The starting design is a 113-residue nanobody that sits against a GntR family transcriptional regulator from Propionibacteriales, using its CDR loops and neighbouring framework.

Target sequence: MSTPAPSDLPALRLDPASALPVAEQIQVQVVDLVTSGVLPPGRRLPPVRTLAATLGVAPGTVAKAYRGLEQEGFVETAGRNGTVVADQRVEATARTRQQLRAVLQPLLDEGMSSAEVLRLVRSVLGG

Starting nanobody: DVQLVESGGGLVQPGGSLRLSCAASESISSFHAMAWYRQGPGEQRELVAVILSYGYIYYADSVKGRFTISRDNAKNMVYLLMSNLRPEDTAVYYCNRGRLGPWGQGTQVTVSS

Backbone model:
């Protein structure tokens, strides 16, 4: 027997005066809840129509936010459990940071300044 | 990188109070979430409280009603006021902007008579 889906997400607070579109506000705030641990891996998100009703926004706006979260790897479709917080995105980000440090630390140890390291990173990214 | 330094821990009797501080090396107003975590002996680090940039607050059930998180963006400080402390609250307490390392040294809170 699965846990009932929640009717809202803790800590969502939409700002109508913000220049950020509502779907993006939802995305950013859900990312914060996931990365902080308020929404742990496997936690079910509310159904789109339920959250939209709670927030007073169109269901398409919430659907867009959920698609963005899934595209970025923060949530995934879990069949009959709907949309749940993905386990791999948080761990993959931590693993990637650890790998990046392993690449960059020898450069710093050999005397490259932080500014020079940042310039190198920017050049790799096409800047 | 933001440096976060925890302080204010100590030895306190059951039922006592303690205020933890988290000092940031740069502005925290752009951070959407600031949080306190704790790690007891032989345990994994667990979430204690989160405060979001717009003031919404979330507490772990084990501390709800006893702990208060707050932030002062002008001073780049985050606080955790702990009241009615219990031996089970004994841990090293860390602040972070979510679970995004690196973690600082933390501050030890010990609750014993």
């Amino acid at each position: 027997m699965s846990t009932p889906a929640p009717s809202d997400l803790p800590a969502l607070r939409l700002d109508p005066a913000s220049a950020l579109p509502v779907a993006e506000q939802i995305q950013v705030q859900v990312v914060d809840l996931v990365t902080s641990g308020v929404l742990p891996p496997g936690r079910r998100l509310p159904p789109v129509r339920t959250l939209a009703a709670t927030l007073g926004v169109a269901p398409g706006t919430v659907a867009k936010a959920y698609r963005g979260l899934e595209q970025e790897g923060f949530v995934e479709t879990a069949g009959r459990n709907g949309t749940v917080v993905a386990d791999q995105r948080v761990e993959a980000t931590a693993r990637t940071r650890q790998q990046l440090r392993a690449v960059l630390q020898p450069l710093l140890d050999e005397g490259m300044s932080s500014a020079e390291v940042l310039r190198l990173v920017r050049s790799v990214l096409g800047g | 990188d933001v440096q976060l330094v925890e302080s204010g821990g100590g030895l306190v009797q059951p039922g006592g109070s303690l205020r933890l501080s988290c000092a940031a090396s740069e502005s925290i107003s752009s951070f959407h979430a600031m949080a306190w975590y704790r790690q007891g002996p032989g345990e994994q680090r667990e979430l204690v409280a989160v405060i979001l940039s717009y003031g919404y607050i979330y507490y772990a059930d084990s501390v709800k009603g006893r702990f208060t998180i707050s932030r002062d963006n002008a001073k780049n400080m985050v606080y955790l006021l702990m009241s009615n402390l219990r031996p089970e609250d004994t841990a090293v307490y860390y602040c972070n902007r979510g679970r995004l390392g690196p973690w600082g040294q933390g501050t030890q809170v010990t609750v014993s008579s």

Numbering runs sequentially along each chain rather than by an antibody scheme. Every structure and outcome here reflects how a predictive model sees the interface, and none comes from a laboratory.

In CDR2, Tyr54 hydrogen-bonds to the backbone of target Ala11 and rests on target Arg13 and Gln29, while Tyr56 covers target Pro10 and Ala11. Binder Leu47, Val50 and Tyr58 gather around target Ser36 to Val38, where a helix gives way to a loop. Binder Tyr37 and Arg99 hydrogen-bond to the target backbone at Ser36 and Thr35, respectively, and binder His32 meets target Asp32.

## Candidate 1: L52Y, Y54E, G101Y

These replacements alter CDR2 Leu52, which grazes target Leu33, CDR2 Tyr54, which meets target Ala11, Arg13 and Gln29, and CDR3 Gly101, which has no stable partner. The variant's predicted grip on the target loosens. It cannot be placed reliably, so the cause is unresolved, and the starting design remains the current lead.

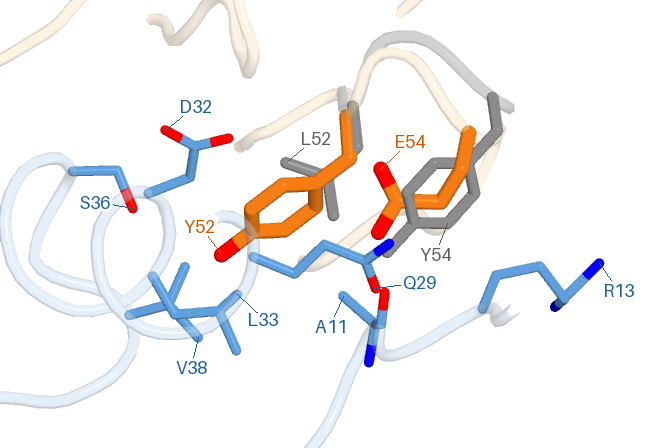
Y54E and L52Y are overlaid on the earlier pose near target Ala11, Arg13, Gln29 and Leu33, with old side chains gray, new ones orange and target residues blue. These views use one predicted model apiece and draw its polar contacts as dashes; the text counts only contacts that most of the models share.

## Candidate 2: A33P

Ala33 in CDR1 only brushes target Asp32. With A33P, affinity is predicted to increase, and the candidate becomes the current lead. Proline touches Asp32 just as lightly, but binder Leu52 now meets target Leu33, binder Ser53 hydrogen-bonds to target Asp32, and binder Leu100 reaches target Glu91. Binder His32 leaves target Asp32. Proline may act indirectly, stiffening CDR1 and helping neighbouring loops settle.

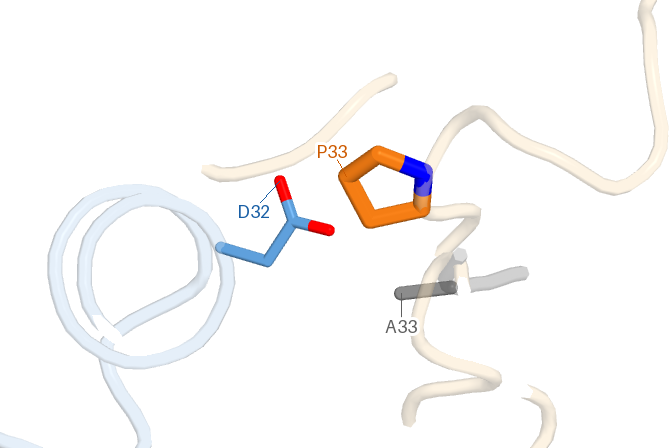
A33P is shown beside target Asp32.

## Candidate 3: V50E

Val50 in CDR2 lightly contacts target Ser36 and Val38. When introduced into this binder, V50E severely impairs predicted binding. No dependable pose emerges, but burying a carboxylate beside the nonpolar valine of the target would plausibly be costly.

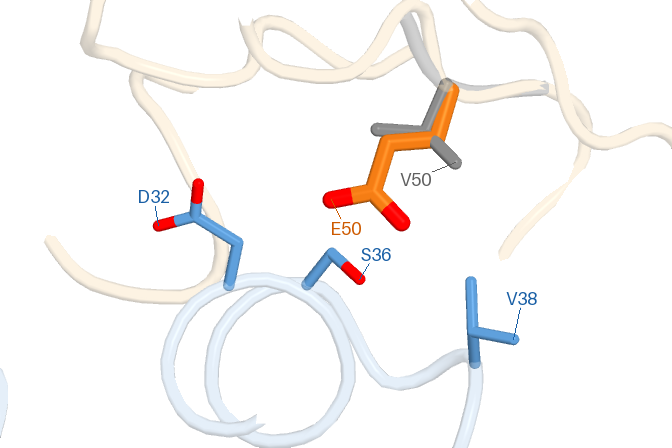
V50E is overlaid on the earlier pose near target Asp32, Ser36 and Val38.

## Candidate 4: Y58R

Tyr58 in CDR2 lies against target Val38. Y58R yields a binder expected to grip far less firmly than the current lead. Its placement is uncertain, although a flexible, charged side chain is probably a poor substitute for a ring on this nonpolar surface.

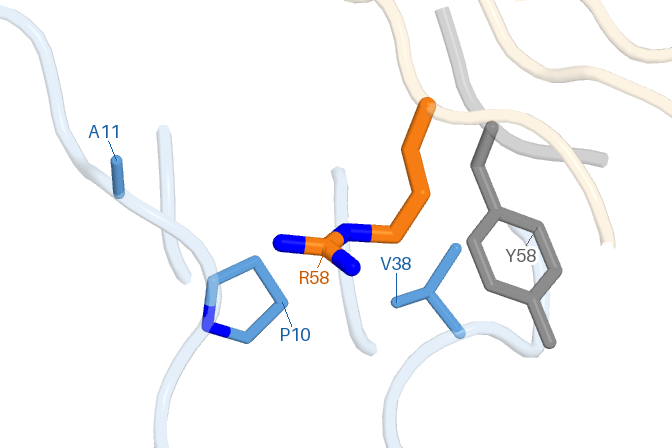
Y58R is shown with target Pro10, Ala11 and Val38.

## Candidate 5: P33H, S53N, G101Y

Binder Pro33 grazes target Asp32, binder Ser53 hydrogen-bonds to it, and the backbone of binder Gly101 bonds to target Arg95. Relative to the current lead, replacing all three is predicted to disfavor complex formation. No clear pose results. Removing proline may undo its benefit, but the effects cannot be separated.

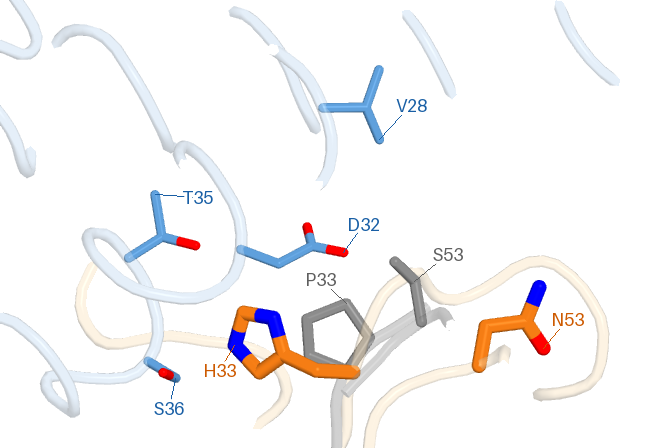
P33H and S53N are overlaid on the earlier pose near target Val28, Asp32, Thr35 and Ser36.

## Candidate 6: Y56F

This replacement removes the hydroxyl from CDR2 Tyr56, which skims target Pro10 and Ala11. The modelled grip of the Y56F variant loosens. Phenylalanine rests on target Ala11 and Arg13, while binder Leu100 loses target Glu91. The local contacts do not explain the decline.

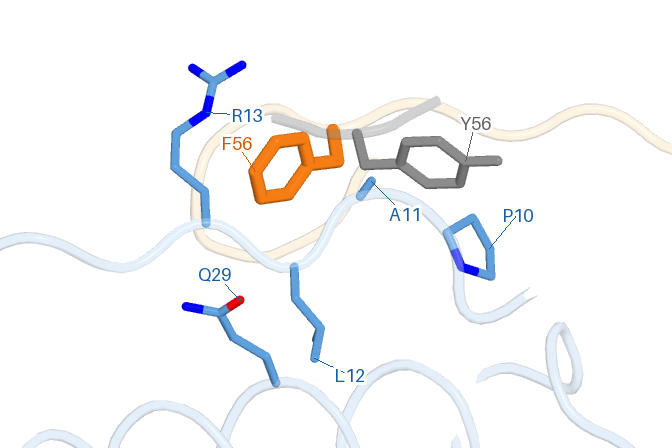
Y56F is shown with target Pro10 to Arg13 and Gln29.

## Candidate 7: H32Y, L52K, L100E

In the current lead, CDR1 His32 touches target Arg101, CDR2 Leu52 covers target Asp32 and Leu33, and CDR3 Leu100 meets target Glu91 and Arg95. With these replacements, affinity is expected to decrease sharply. The variant has no trustworthy pose. Charging two interface leucines may be responsible, though neither change is isolated.

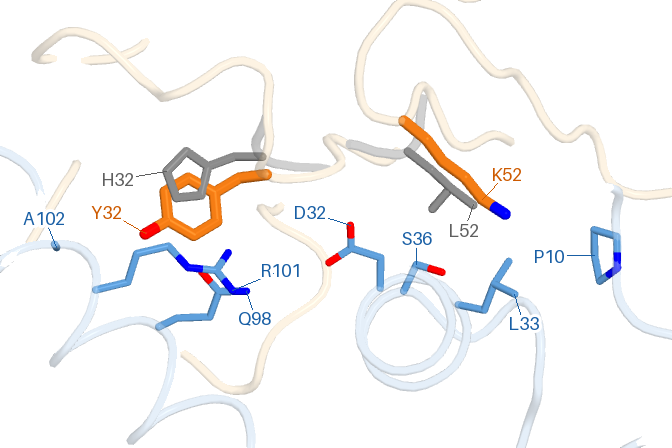
L52K and H32Y are overlaid on the earlier pose near target Asp32, Leu33 and Arg101.

## Candidate 8: L100D

Here binder Leu100, lying against target Glu91 and Arg95, is replaced alone. Introducing L100D impairs computed binding. The new geometry is unresolved, but aspartate offers less nonpolar surface and may be repelled by target Glu91 despite the nearby arginine.

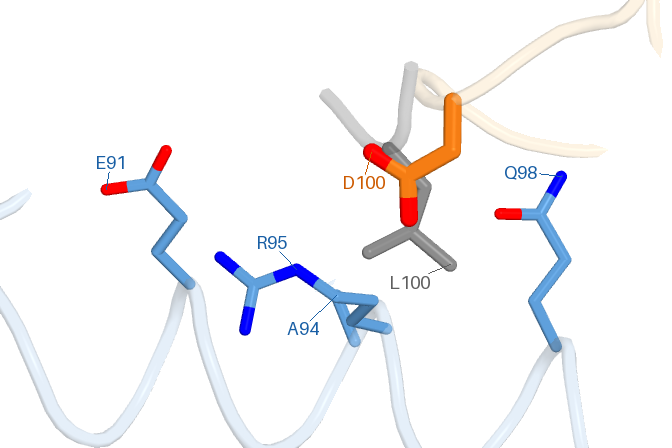
L100D is shown with target Glu91, Ala94, Arg95 and Gln98.

## Candidate 9: Y54L

Tyr54 in CDR2 rests on target Arg13 and Gln29. Y54L yields a binder predicted to grip much more firmly, and it joins A33P in the current lead. The pose shifts, bringing Leu54 against target Leu20, Gln25 and Val28 and binder Tyr56 against target Gln29. The smaller, branched side chain appears to fit a largely nonpolar patch along the helix better than the ring does.

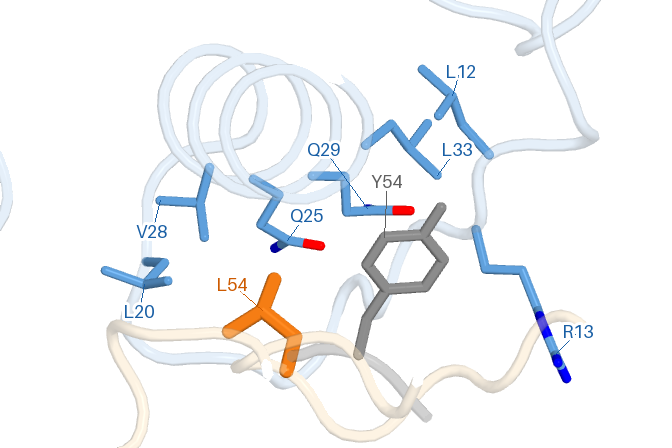
Y54L is shown with target Arg13, Leu20, Gln25, Val28 and Gln29.

## Candidate 10: L54N, Y56W, R99L

Binder Leu54 occupies that patch, and binder Tyr56 contacts target Arg13 and Gln29. Arg99 in CDR3 bonds backbone to backbone with target Thr35, touches target Ser36, Gly37 and Pro41, and forms a salt bridge with target Glu91. Relative to the current lead, the replacements strongly disfavor modelled complex formation.

In a shifted pose, binder Asn54 hydrogen-bonds to target Gln29 and the Ala11 backbone, and binder Trp56 meets target Ala11 and Arg13. Binder Leu99 keeps the backbone bond but loses target Pro41 and the salt bridge. Vacating the nonpolar patch is a plausible, unproven cause.

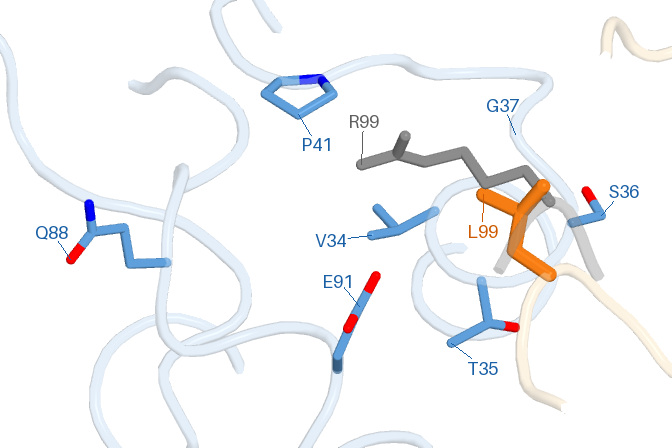
R99L is shown with target Thr35, Ser36, Gly37, Pro41 and Glu91.

## Candidate 11: P33A, Y56L, R97D

Binder Pro33 now rests on target Asp32 and binder Tyr56 on target Arg13 and Gln29, while CDR3 Arg97 has no lasting contact. When introduced together, the replacements impair predicted binding. The nanobody moves, its Leu56 meeting target Leu12 and its Tyr37 leaning on target Ser36. Its Ala33 still touches target Asp32, but its Arg99 loses the bond to target Thr35 and contact with target Gly37 and Pro41. This loosening of CDR3 may account for the result.

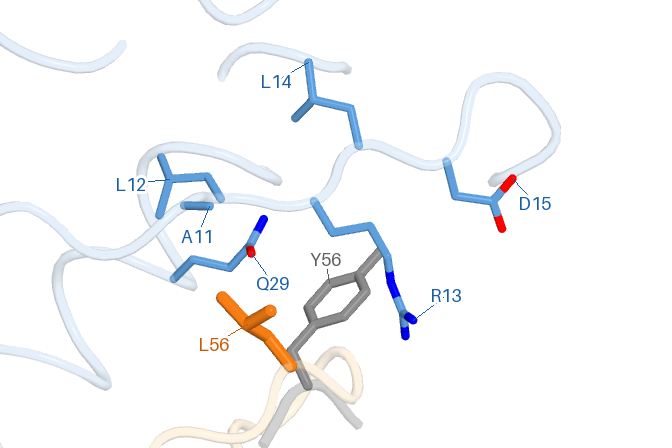
Y56L is shown with target Leu12, Arg13 and Gln29.

## Candidate 12: Y58R

In the current lead, Tyr58 lies against target Pro10 and Leu33 and hydrogen-bonds to the backbone of target Ala11. Y58R yields a binder computed to grip far less firmly. Again no reliable pose emerges, suggesting that arginine suits this site poorly in either background.

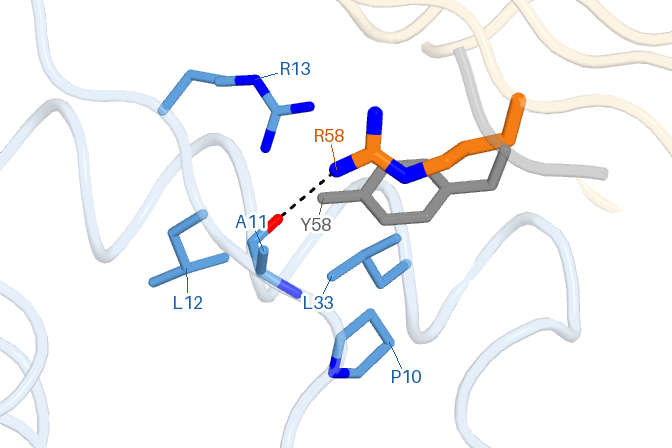
Y58R is shown with target Pro10, Ala11 and Leu33.

## Candidate 13: G101A

Gly101 in CDR3 makes a backbone hydrogen bond to target Arg95. The predicted grip of the G101A variant neither tightens nor loosens appreciably, and the current lead stands. Alanine has no persistent contact, binder Pro33 gains target Thr35 and Ser36, and binder Val50 loses target Ser36. The lost bond seems dispensable or compensated.

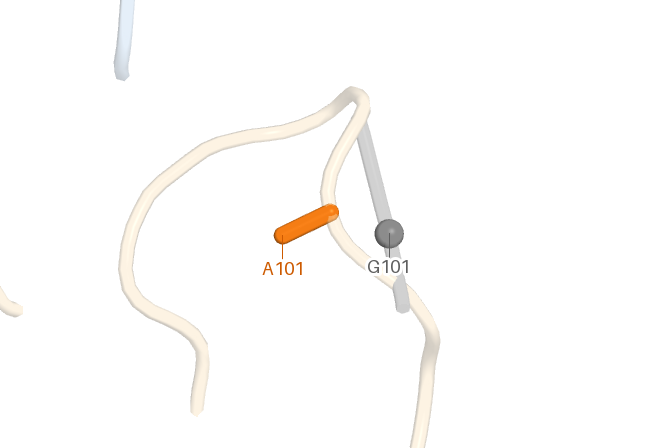
G101A is shown with no target residue close enough to draw.

## Candidate 14: V50Y, Y56W, G98T

Binder Val50 touches target Ser36, binder Tyr56 meets target Arg13 and Gln29, and CDR3 Gly98 brushes target Thr35 and Ser36. With all three enlarged, predicted affinity decreases greatly. The variant cannot be positioned with confidence, and crowding near the helix end is only one possible explanation.

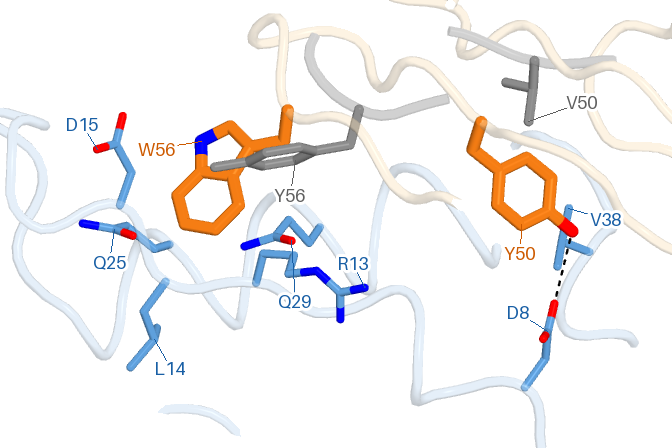
Y56W and V50Y are shown with target Arg13, Gln29 and Val38.

## Candidate 15: Y58W

This replacement enlarges binder Tyr58, the partner of target Pro10, Ala11 and Leu33. When introduced into this binder, Y58W severely impairs modelled binding. Tryptophan contacts target Val38 instead and makes no bond to Ala11, while binder Arg99 loses target Pro41. Aromatic character alone seems insufficient, so tyrosine's size or hydroxyl probably matters.

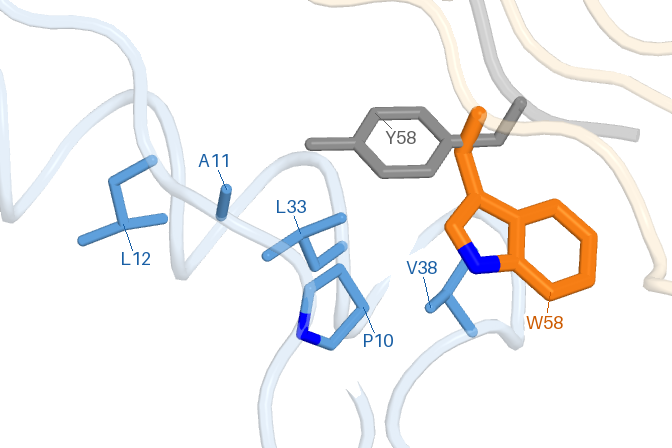
Y58W is shown with target Pro10, Ala11, Leu33 and Val38.

## Candidate 16: L52V, S53T, L54Y

In CDR2, Leu52 covers target Asp32 and Leu33, Ser53 bonds to target Asp32 through backbone and side chain, and Leu54 meets target Leu20, Gln25 and Val28. Relative to the current lead, the replacements are expected to disfavor complex formation. Binder Thr53 preserves the bonds and adds target Val28, but binder Val52 loses target Leu33, and binder Tyr54 lies on target Asp15, Gln25 and Gln29. Poorer nonpolar packing is the likely reason.

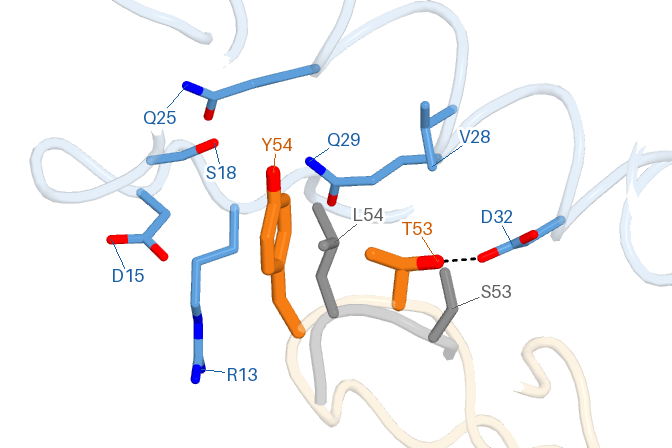
L54Y and S53T are shown with target Asp15, Gln25, Val28, Gln29 and Asp32.

## Candidate 17: S30G, Y56G, R99I

Ser30 in CDR1 has no stable partner, binder Tyr56 contacts target Arg13 and Gln29, and binder Arg99 engages target Thr35 to Gly37, Pro41 and Glu91. With these replacements, affinity is predicted to increase, and the candidate becomes the current lead.

The pose shifts, with binder Leu52 gaining target Ala11 and binder Val50 leaving target Ser36. Binder Gly30 remains unengaged, and binder Gly56 only grazes target Ala11 and Arg13. Binder Ile99 keeps the backbone bond to target Thr35 and contact with target Ser36 and Gly37, without the salt bridge. Removing the ring may let CDR2 settle differently, but no single replacement can be credited.

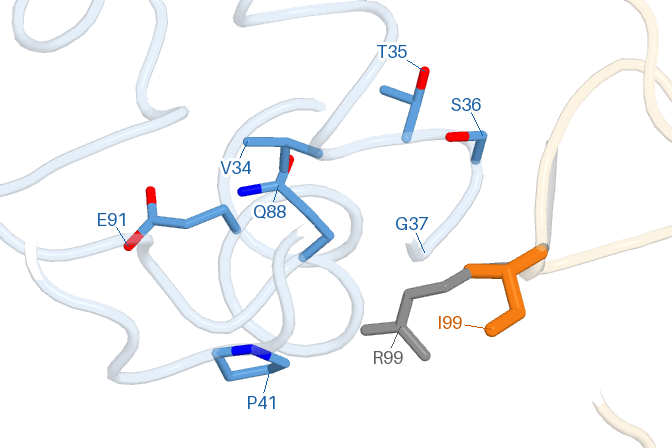
R99I is shown with target Thr35, Ser36, Gly37, Pro41 and Glu91.

## What the predictions favor

The best design is candidate 17, which carries S30G, A33P, Y54L, Y56G and R99I. Its interface is modelled with confidence, and it is predicted to bind far better than the starting nanobody.

Final sequence: DVQLVESGGGLVQPGGSLRLSCAASESISGFHPMAWYRQGPGEQRELVAVILSLGGIYYADSVKGRFTISRDNAKNMVYLLMSNLRPEDTAVYYCNRGILGPWGQGTQVTVSS

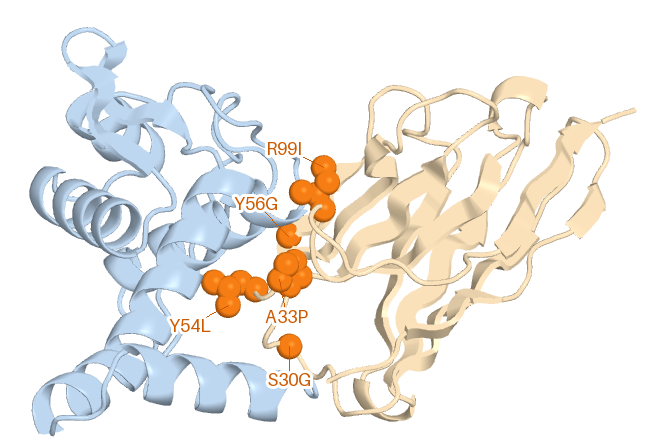
The final complex is shown with the target pale blue, the binder pale orange and side chains that differ from the start as orange spheres.

The predictions favor a binder centred on the target helix from Gln25 to Ser36 and the loops nearby. Single replacements give the clearest support to binder Leu54, against target Gln25, Val28 and Gln29, binder Pro33, beside target Asp32, and binder Tyr58, against target Pro10 and Val38. Leucine is also preferred to aspartate at binder position 100, which ends up on target Gln88 and Arg89.

Less direct evidence favors leucine at binder position 52, to reach target Leu33, and a small hydroxyl side chain at 53, to bond with target Asp32. The target backbone at the helix end is held by binder Tyr37 and the main chain of binder position 99, where a nonpolar side chain can serve. Position 56 needs no ring in the final combination. The changes to avoid in the binder are acidic residues at 50 or 100, arginine or tryptophan at 58, phenylalanine at 56, and tyrosine, or probably any polar residue, at 54.